The target is a FABP domain-containing protein from Rhabditida.

Target sequence: MAEKKEYEFKWDGKEIKHRWDGFVKFGNASAVEMTGKNFDKWLKDAGVIDSKNITTTMTGIAFSKITGSKKKANFNETKDILAAVAEDRARKTKKDPQSK

Starting nanobody, numbered sequentially along the chain like the target: EVQLVESGGGLVQPGGSLRLSCAASGFTFSDYLMSWVRQAPGKGLEWVSYISQLLGLINYADSVKGRFTISRDNSKNTLYLQMNSLRAEDTASYYCARVRLNKKKPDVWGQGTLVTVSS

Modelled complex:
């Protein structure tokens, strides 16, 4: 229906940013950008990273792709990394016949 | 193919309970923000609840807080909505929707399941 195509959530992102900031500062209260180590900690604590479905290899590749030589991610980059992790898993699952 | 299929709707009396399911295929729903959205007959779409495992967030519309509980089963790639203390105004078609974490607009919708609350 056309209504569904036009629907947008009205969430303001403050709760997301507060949670992100907590993981940014884990182990370093002065940090202002997300490290790869703390990103993986976040996904482990959320139950996303496990040895079966999403691995630290997958998240490390997505993180490096977006951060490049900077090796740290701001909030918007972190959201893009999260989206890339989801897309990379979907693509590899469909292309790898041994990924049953 | 990416798909969302809702089930569990039906006729229930006021004060009753019902559990909706949304089976996801073609993607892992825990990687996305997942939501329940409802549409009462002749009305517009109304957001009910969302969950994002990656963001560690669960939220509800004020109209359902304390009565509805969103949850997930990652092993079944299935989203749930437990609806308790149902009222006539909860009568609606209930849809699950997928949202990319960097967007506000759902990119996949289910076809819906009808919940009718009537004596």
């Amino acid at each position: 229906m056309a209504e569904k195509k036009e629907y947008e959530f009205k969430w303001d992102g403050k709760e997301i940013k507060h949670r992100w900031d907590g993981f940014v500062k884990f182990g370093n209260a002065s940090a202002v950008e997300m490290t790869g180590k703390n990103f993986d900690k976040w996904l482990k604590d959320a139950g996303v990273i496990d040895s079966k479905n999403i691995t630290t290899t997958m998240t490390g590749i997505a993180f490096s792709k977006i951060t490049g030589s900077k090796k740290k991610a701001n909030f918007n980059e972190t959201k893009d990394i999260l989206a890339a992790v989801a897309e990379d898993r979907a693509r590899k699952t469909k292309k790898d016949p041994q990924s049953k | 193919e990416v798909q969302l299929v809702e089930s569990g709707g039906g006729l229930v009396q006021p004060g009753g309970s019902l559990r909706l399911s949304c089976a996801a295929s073609g993607f892992t729903f825990s990687d996305y923000l997942m939501s329940w959205v409802r549409q009462a007959p002749g009305k517009g779409l109304e957001w009910v609840s969302y969950i994002s495992q990656l963001l560690g967030l669960i939220n509800y519309a004020d109209s359902v807080k304390g009565r509805f509980t969103i949850s997930r089963d990652n092993s079944k790639n299935t989203l749930y909505l437990q609806m308790n203390s149902l009222r006539a105004e909860d009568t609606a078609s209930y849809y699950c929707a997928r949202v990319r974490l960097n967007k506000k607009k759902p990119d996949v919708w289910g076809q819906g399941t009808l919940v009718t609350v009537s004596s």

All structures and binding effects described here come from models and are not experimental observations.

Round 1 makes two replacements, Y32H in CDR1 and L101R in CDR3, and the predicted effect is negative. In the starting nanobody, our working design, Tyr32 hydrogen-bonds to target Glu87 and Leu101 rests against target Leu82. The shorter histidine may not reach the glutamate, and arginine brings charge to a nonpolar contact. The variant has no reliable pose, so these are inferences, and the pair is dropped.

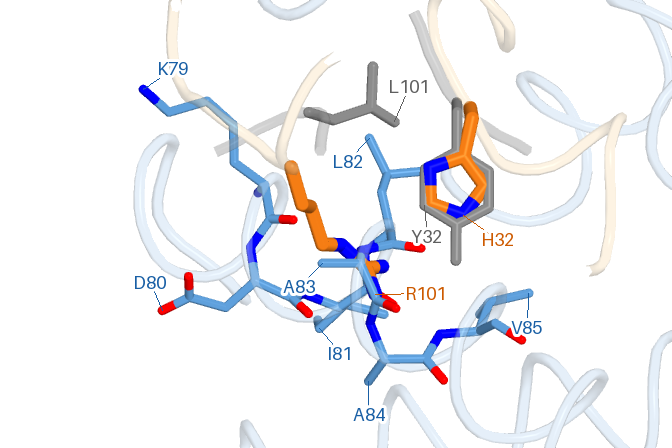
Y32H and L101R overlaid on the earlier pose near target Leu82 and Ala83, with old side chains gray, new ones orange and target residues blue. The close-ups each come from a single predicted structure, whose polar contacts are dashed; the description keeps to bonds found in a majority of the models.

Round 2 combines S35K in CDR1 with L101F and is predicted to impair binding. Binder Ser35 lies against target Phe9, where a long, charged lysine may be hard to accommodate. Phenylalanine keeps position 101 hydrophobic but is bulkier than leucine. The new contacts are uncertain, and either change could be responsible.

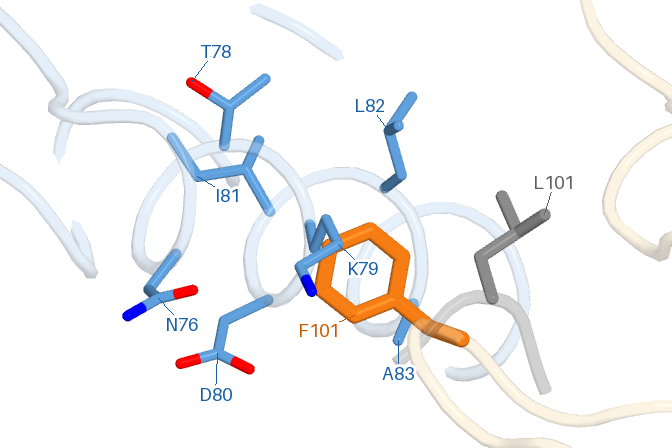
L101F overlaid on the earlier pose beside target Lys79, Leu82 and Ala83.

Round 3, Q53K in CDR2 with K104W in CDR3, is inferior by the score. Binder Gln53 hydrogen-bonds to the backbone of target Ala46, while binder Lys104 pairs backbone to backbone with target Phe9. Lysine may not reproduce the first bond, and a large indole could disturb the second indirectly. The model cannot place this variant with confidence.

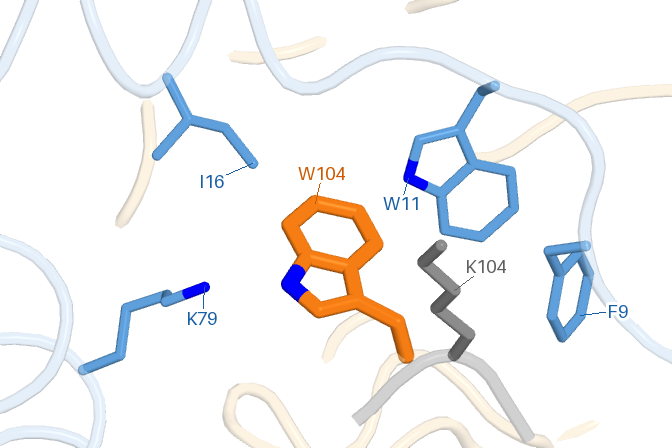
K104W with target Phe9, Trp11, Ile16 and Lys79.

Round 4 introduces L54Q in CDR2 and K103I in CDR3, and predicted binding is reduced. Binder Leu54 sits among target Leu43, Val48 and Leu82, with its backbone hydrogen-bonded to target Trp42. Binder Lys103 only grazes target Trp11. No dependable pose emerges, but a polar amide plausibly suits that hydrophobic cluster less well than leucine.

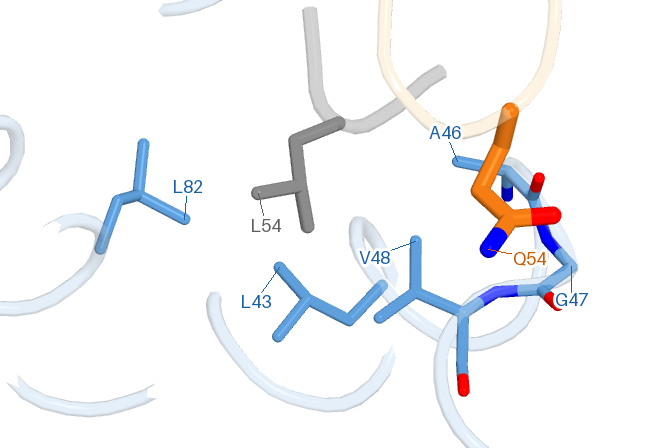
L54Q overlaid on the earlier pose among target Leu43, Val48 and Leu82.

In round 5, L55W in CDR2 and K105E in CDR3 are together predicted to be deleterious. Binder Leu55 fits against target Trp11, Ile16 and Trp42, a site that tryptophan might overfill. Binder Lys105 hydrogen-bonds to the backbone of target Lys5 and lies along target Glu8, which could repel a glutamate. The pose is too uncertain to confirm either idea.

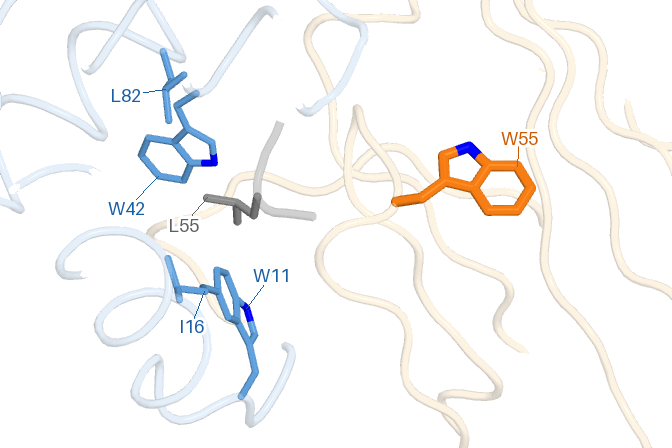
L55W overlaid on the earlier pose near target Trp11, Ile16 and Trp42.

Round 6 tests G56W alone, and its predicted effect is negative. Gly56, in CDR2, makes only marginal contact with target Arg19. Tryptophan adds bulk and restricts the backbone, which the loop may not tolerate in this arrangement. The variant's position on the target is unresolved.

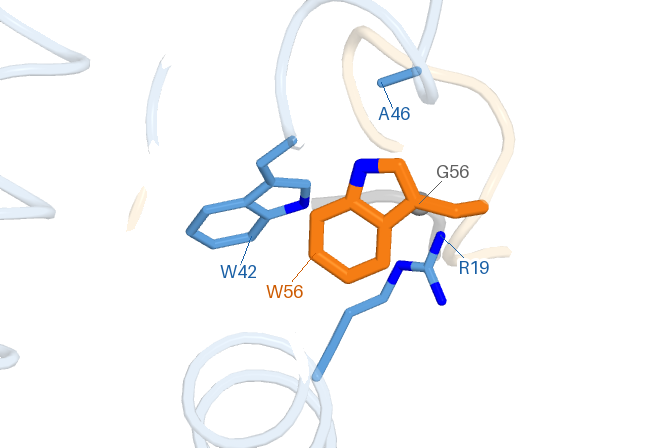
G56W overlaid on the earlier pose near target Arg19, Trp42 and Ala46.

Round 7 pairs D31T in CDR1 with N102L in CDR3, and predicted binding is essentially unchanged. Binder Thr31 still touches target Ala86 but lacks the aspartate's salt bridge to target Arg89. Binder Leu102 gives up a hydrogen bond to target Asp80 and contact with Ala83, lying instead against Ile16 and Lys79. New contacts, including a hydrogen bond from binder Lys104 to the backbone of target Trp11, may offset the losses. The working design stays the same.

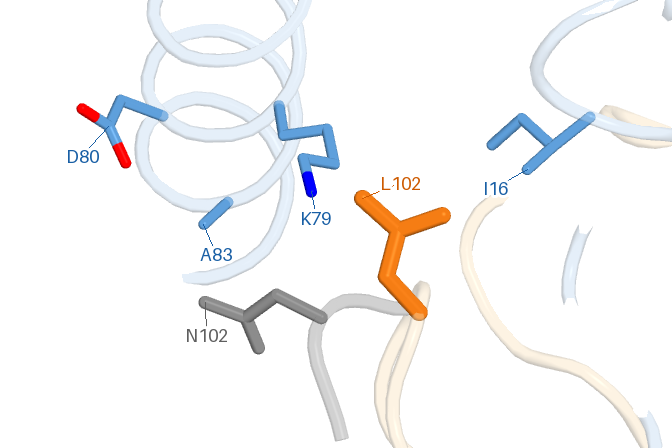
N102L with target Ile16, Lys79, Asp80 and Ala83.

Round 8 makes the single replacement L54Y, which is predicted to impair binding. The model offers no trustworthy pose. Taken with round 4, this suggests that the cluster of target Leu43, Val48 and Leu82 prefers a compact aliphatic side chain to a polar or bulky aromatic one.

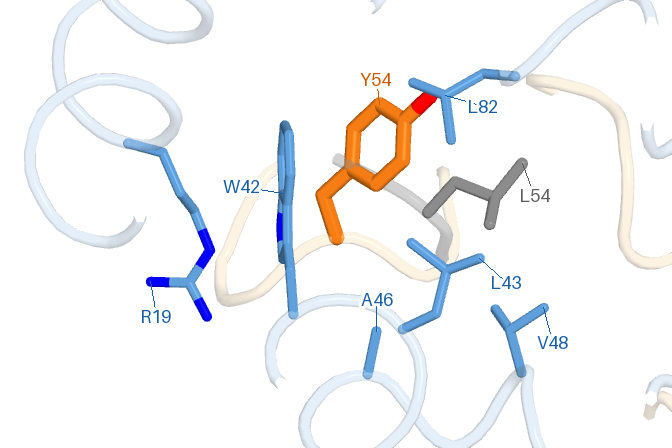
L54Y overlaid on the earlier pose near target Trp42, Leu43, Val48 and Leu82.

With L57W in round 9, the design is inferior by the score. Leu57, in CDR2, lies against target Glu15 and Ile16. A broad, rigid indole may fit there less easily than leucine, although the variant's contacts cannot be established.

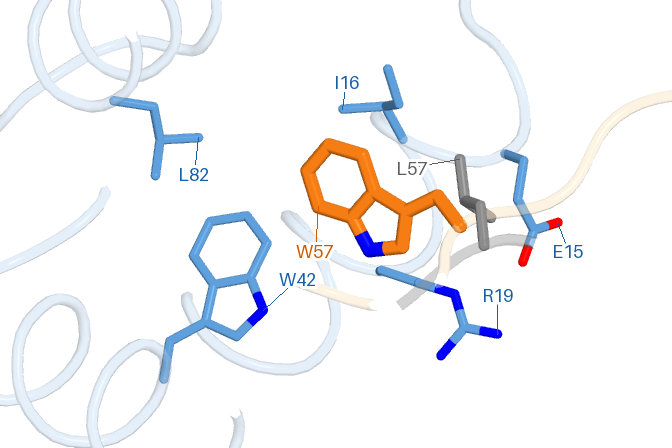
L57W with target Glu15, Ile16, Arg19 and Trp42.

Round 10 applies L54I and L55D, and predicted binding is reduced. Isoleucine moves the branch point at binder position 54, while aspartate puts a charge against target Trp11, Ile16 and Trp42. Burying that carboxylate seems the likelier cost, but the pose is uncertain and the two effects are not separated.

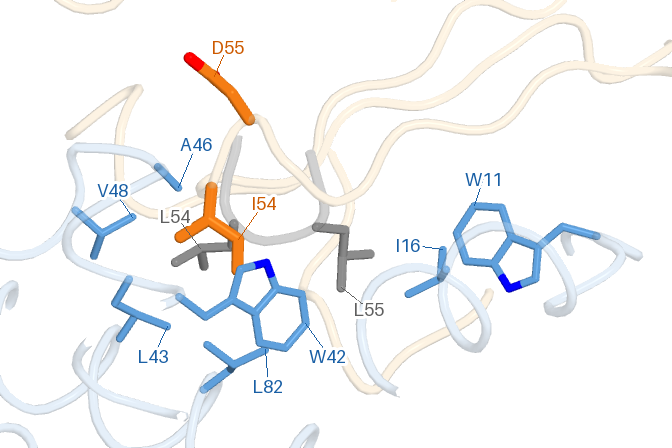
L54I and L55D with target Trp11, Ile16, Trp42, Val48 and Leu82.

Round 11 joins S52F in CDR2 to N102L, and the pair is predicted to improve binding. Binder Ser52 has no consistent target contact, whereas Phe52 reaches target Trp11 and Ala86. Binder Leu102 trades the hydrogen bond to target Asp80 for contact along a helix, at Ala83, Ala84 and Glu87. CDR1 gains contacts with target Ala90 and Thr93, while binder Ser35 and Trp47 leave target Phe9 and binder Gln53 loses its hydrogen bond. Added nonpolar contact may explain the gain, though neither replacement is tested alone. Both enter the working design.

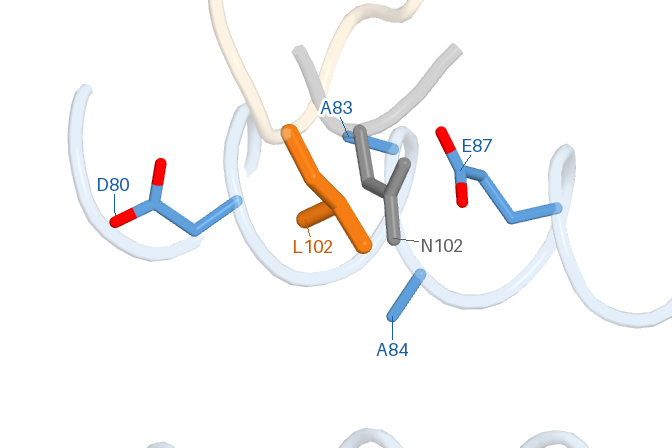
N102L near target Asp80, Ala83, Ala84 and Glu87, with the old binder overlaid on the new pose.

Round 12 tries L55D by itself, and it is predicted to be strongly deleterious. In the working design, binder Leu55 now touches target Leu82, and its backbone hydrogen-bonds to target Arg19. The variant cannot be placed reliably. Even with an arginine nearby, a carboxylate appears to be a poor substitute for this hydrophobic contact.

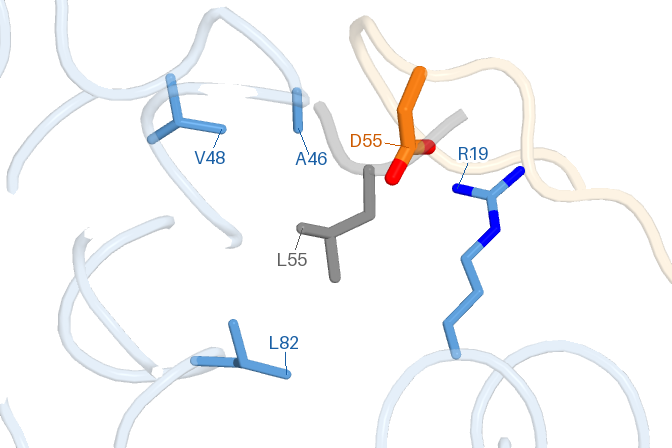
L55D overlaid on the earlier pose near target Arg19, Val48 and Leu82.

Round 13 combines G56W with P106F in CDR3, and predicted binding is greatly improved. Binder Trp56 rests on target Ala46, where glycine only skimmed Arg19. Binder Phe106 covers target Tyr7, Glu8 and Phe9, whereas proline reaches only Tyr7. Framework Leu45 and Trp47 gain backbone hydrogen bonds to target Glu3 and Tyr7, although binder Phe52 leaves target Trp11 and binder Lys105 loses its bond to target Lys5.

The two rings probably bury more surface, but their shares of the gain are unknown. The contrast with round 6 suggests that the effect of G56W depends on the surrounding sequence. Both replacements are carried forward.

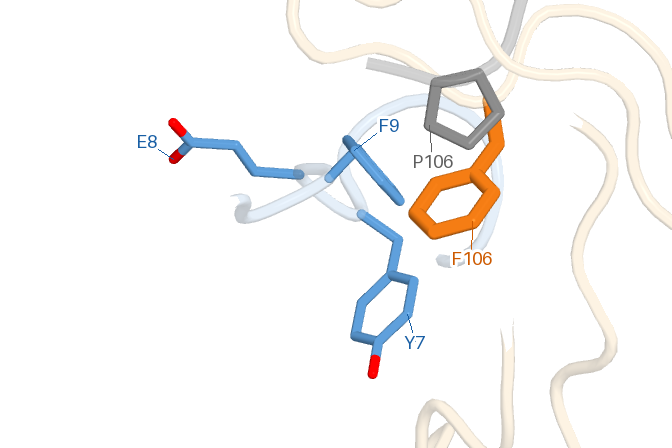
P106F with target Tyr7, Glu8 and Phe9.

Round 14 restores the original asparagine with L102N, and the predicted effect is positive. Binder Asn102 keeps contact with target Ala83 and Glu87 but not Ala84, and binder Leu54 gains target Ile54 and Ala86. The earlier hydrogen bond to target Asp80 does not return, so the local contacts give no clear explanation. Leucine is evidently not needed in this background, even though it arrived in a favorable pair. The working design takes Asn102.

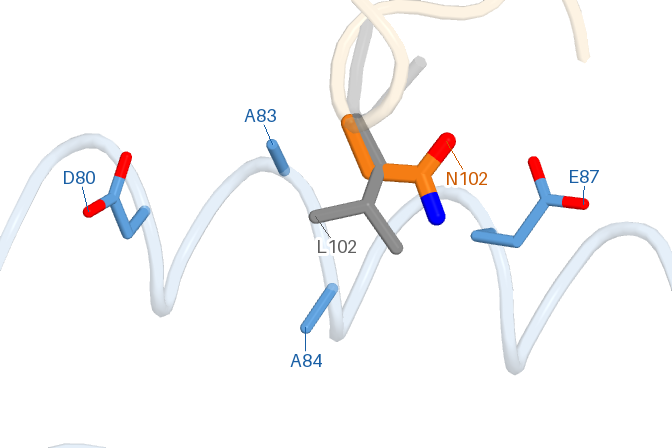
L102N with target Asp80, Ala83, Ala84 and Glu87.

Round 15, Y32W with L55K, is far inferior by the score. Binder Trp32 keeps the tyrosine's contact with target Ala90 and adds Lys94. Binder Lys55, however, loses target Leu82 and finds no steady partner. Binder Tyr50 and Phe52 gain target Trp11, while contacts with target Phe9, Ile54 and Ala86 are lost. Round 12 makes position 55 the likelier cause, without clearing Trp32.

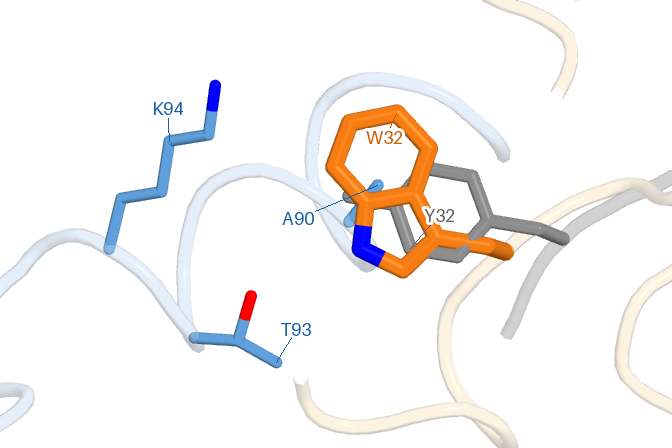
Y32W with target Ala90, Thr93 and Lys94.

In round 16, L55T and I58G in CDR2 are predicted to impair binding severely. Binder Thr55 makes no lasting contact, and neighboring Leu54 comes away from target Ile54, Ala86 and Arg89. Binder position 58 just brushes target Glu15 before and after. New contacts with target Trp11 do not compensate. Threonine is probably too short and polar to stand in for leucine, and glycine may also loosen the loop.

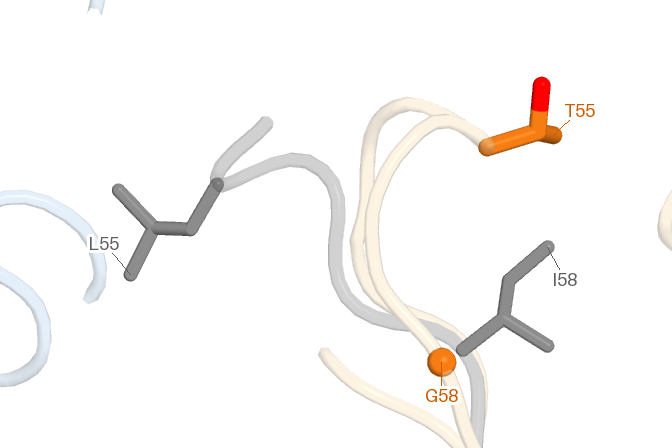
L55T and I58G, with the old binder overlaid on the new pose and no target residue near enough to draw.

Round 17 brings in L57M and K104H, which together are predicted to be neutral. Binder Met57 retains target Trp11 and Glu15 and adds Ile16. Binder His104 preserves the backbone bond to target Phe9, which requires no particular side-chain group, and also touches Glu8. Meanwhile, binder Leu54 exchanges target Ile54, Ala86 and Arg89 for Leu82. Gains and losses appear to balance, and neither replacement is kept.

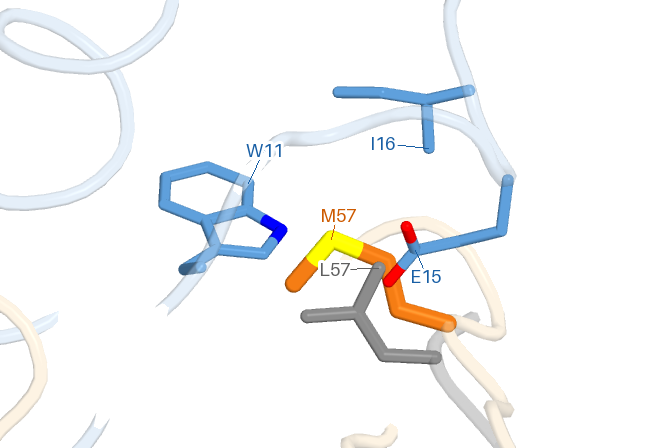
L57M with target Trp11, Glu15 and Ile16.

For round 18, I58V with F106K, predicted binding is sharply reduced. Valine only trims a binder residue at the fringe of target Glu15. Lysine removes the ring that covers target Tyr7, Glu8 and Phe9, which seems the greater loss despite the nearby glutamate. With no reliable pose and two changes at once, that attribution is tentative.

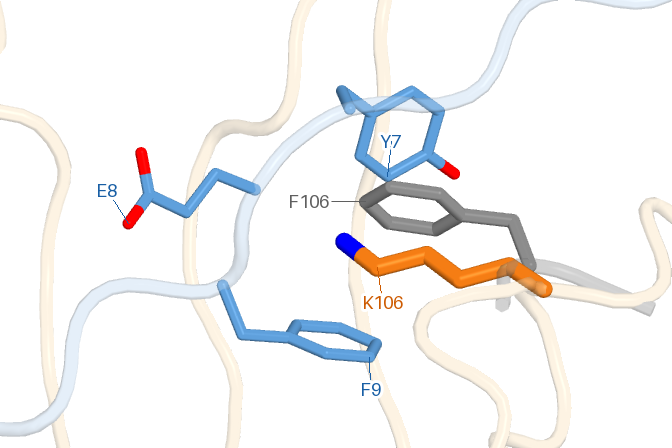
F106K with target Tyr7, Glu8 and Phe9.

The best design overall is that of round 14, which carries S52F, G56W and P106F. It is far superior to the starting nanobody by the score, and its interface is modelled with confidence.

Final sequence: EVQLVESGGGLVQPGGSLRLSCAASGFTFSDYLMSWVRQAPGKGLEWVSYIFQLLWLINYADSVKGRFTISRDNSKNTLYLQMNSLRAEDTASYYCARVRLNKKKFDVWGQGTLVTVSS

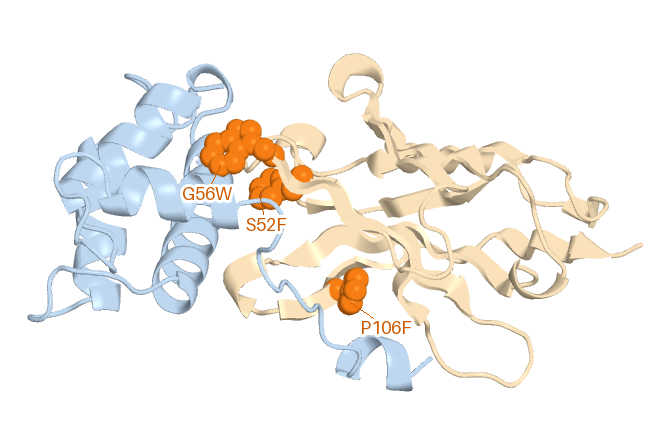
The final complex, with the target pale blue, the binder pale orange and side chains that differ from the start as orange spheres.

The predictions favor a binder that covers the target's Tyr7 and Phe9 with aromatic and aliphatic side chains. Phe106 spans both, supported by CDR1 Leu33, CDR3 Val99 and Leu101, and framework Val37, Leu45, Trp47 and Trp109. Binder position 104 adds a backbone bond to target Phe9 with either lysine or histidine.

In CDR2, they favor hydrophobic side chains of suitable shape: Phe52 on target Ala86, Leu54 against target Ile54 and Ala86, Leu55 on target Leu82, and leucine or methionine at 57 beside target Trp11. In this background, binder Trp56 lies among target Arg19, Trp42, Ala46 and Val48. Polar contacts complete the modelled interface, with salt bridges from binder Asp31 to target Arg89 and from binder Arg100 to target Glu87, and asparagine preferred to leucine at binder position 102.

The predictions argue most clearly against replacing binder Leu55, especially with a charged or polar residue. They also disfavor tyrosine at 54 and tryptophan at 57, at least in the starting background, and, less certainly, a charge at 101 or 106.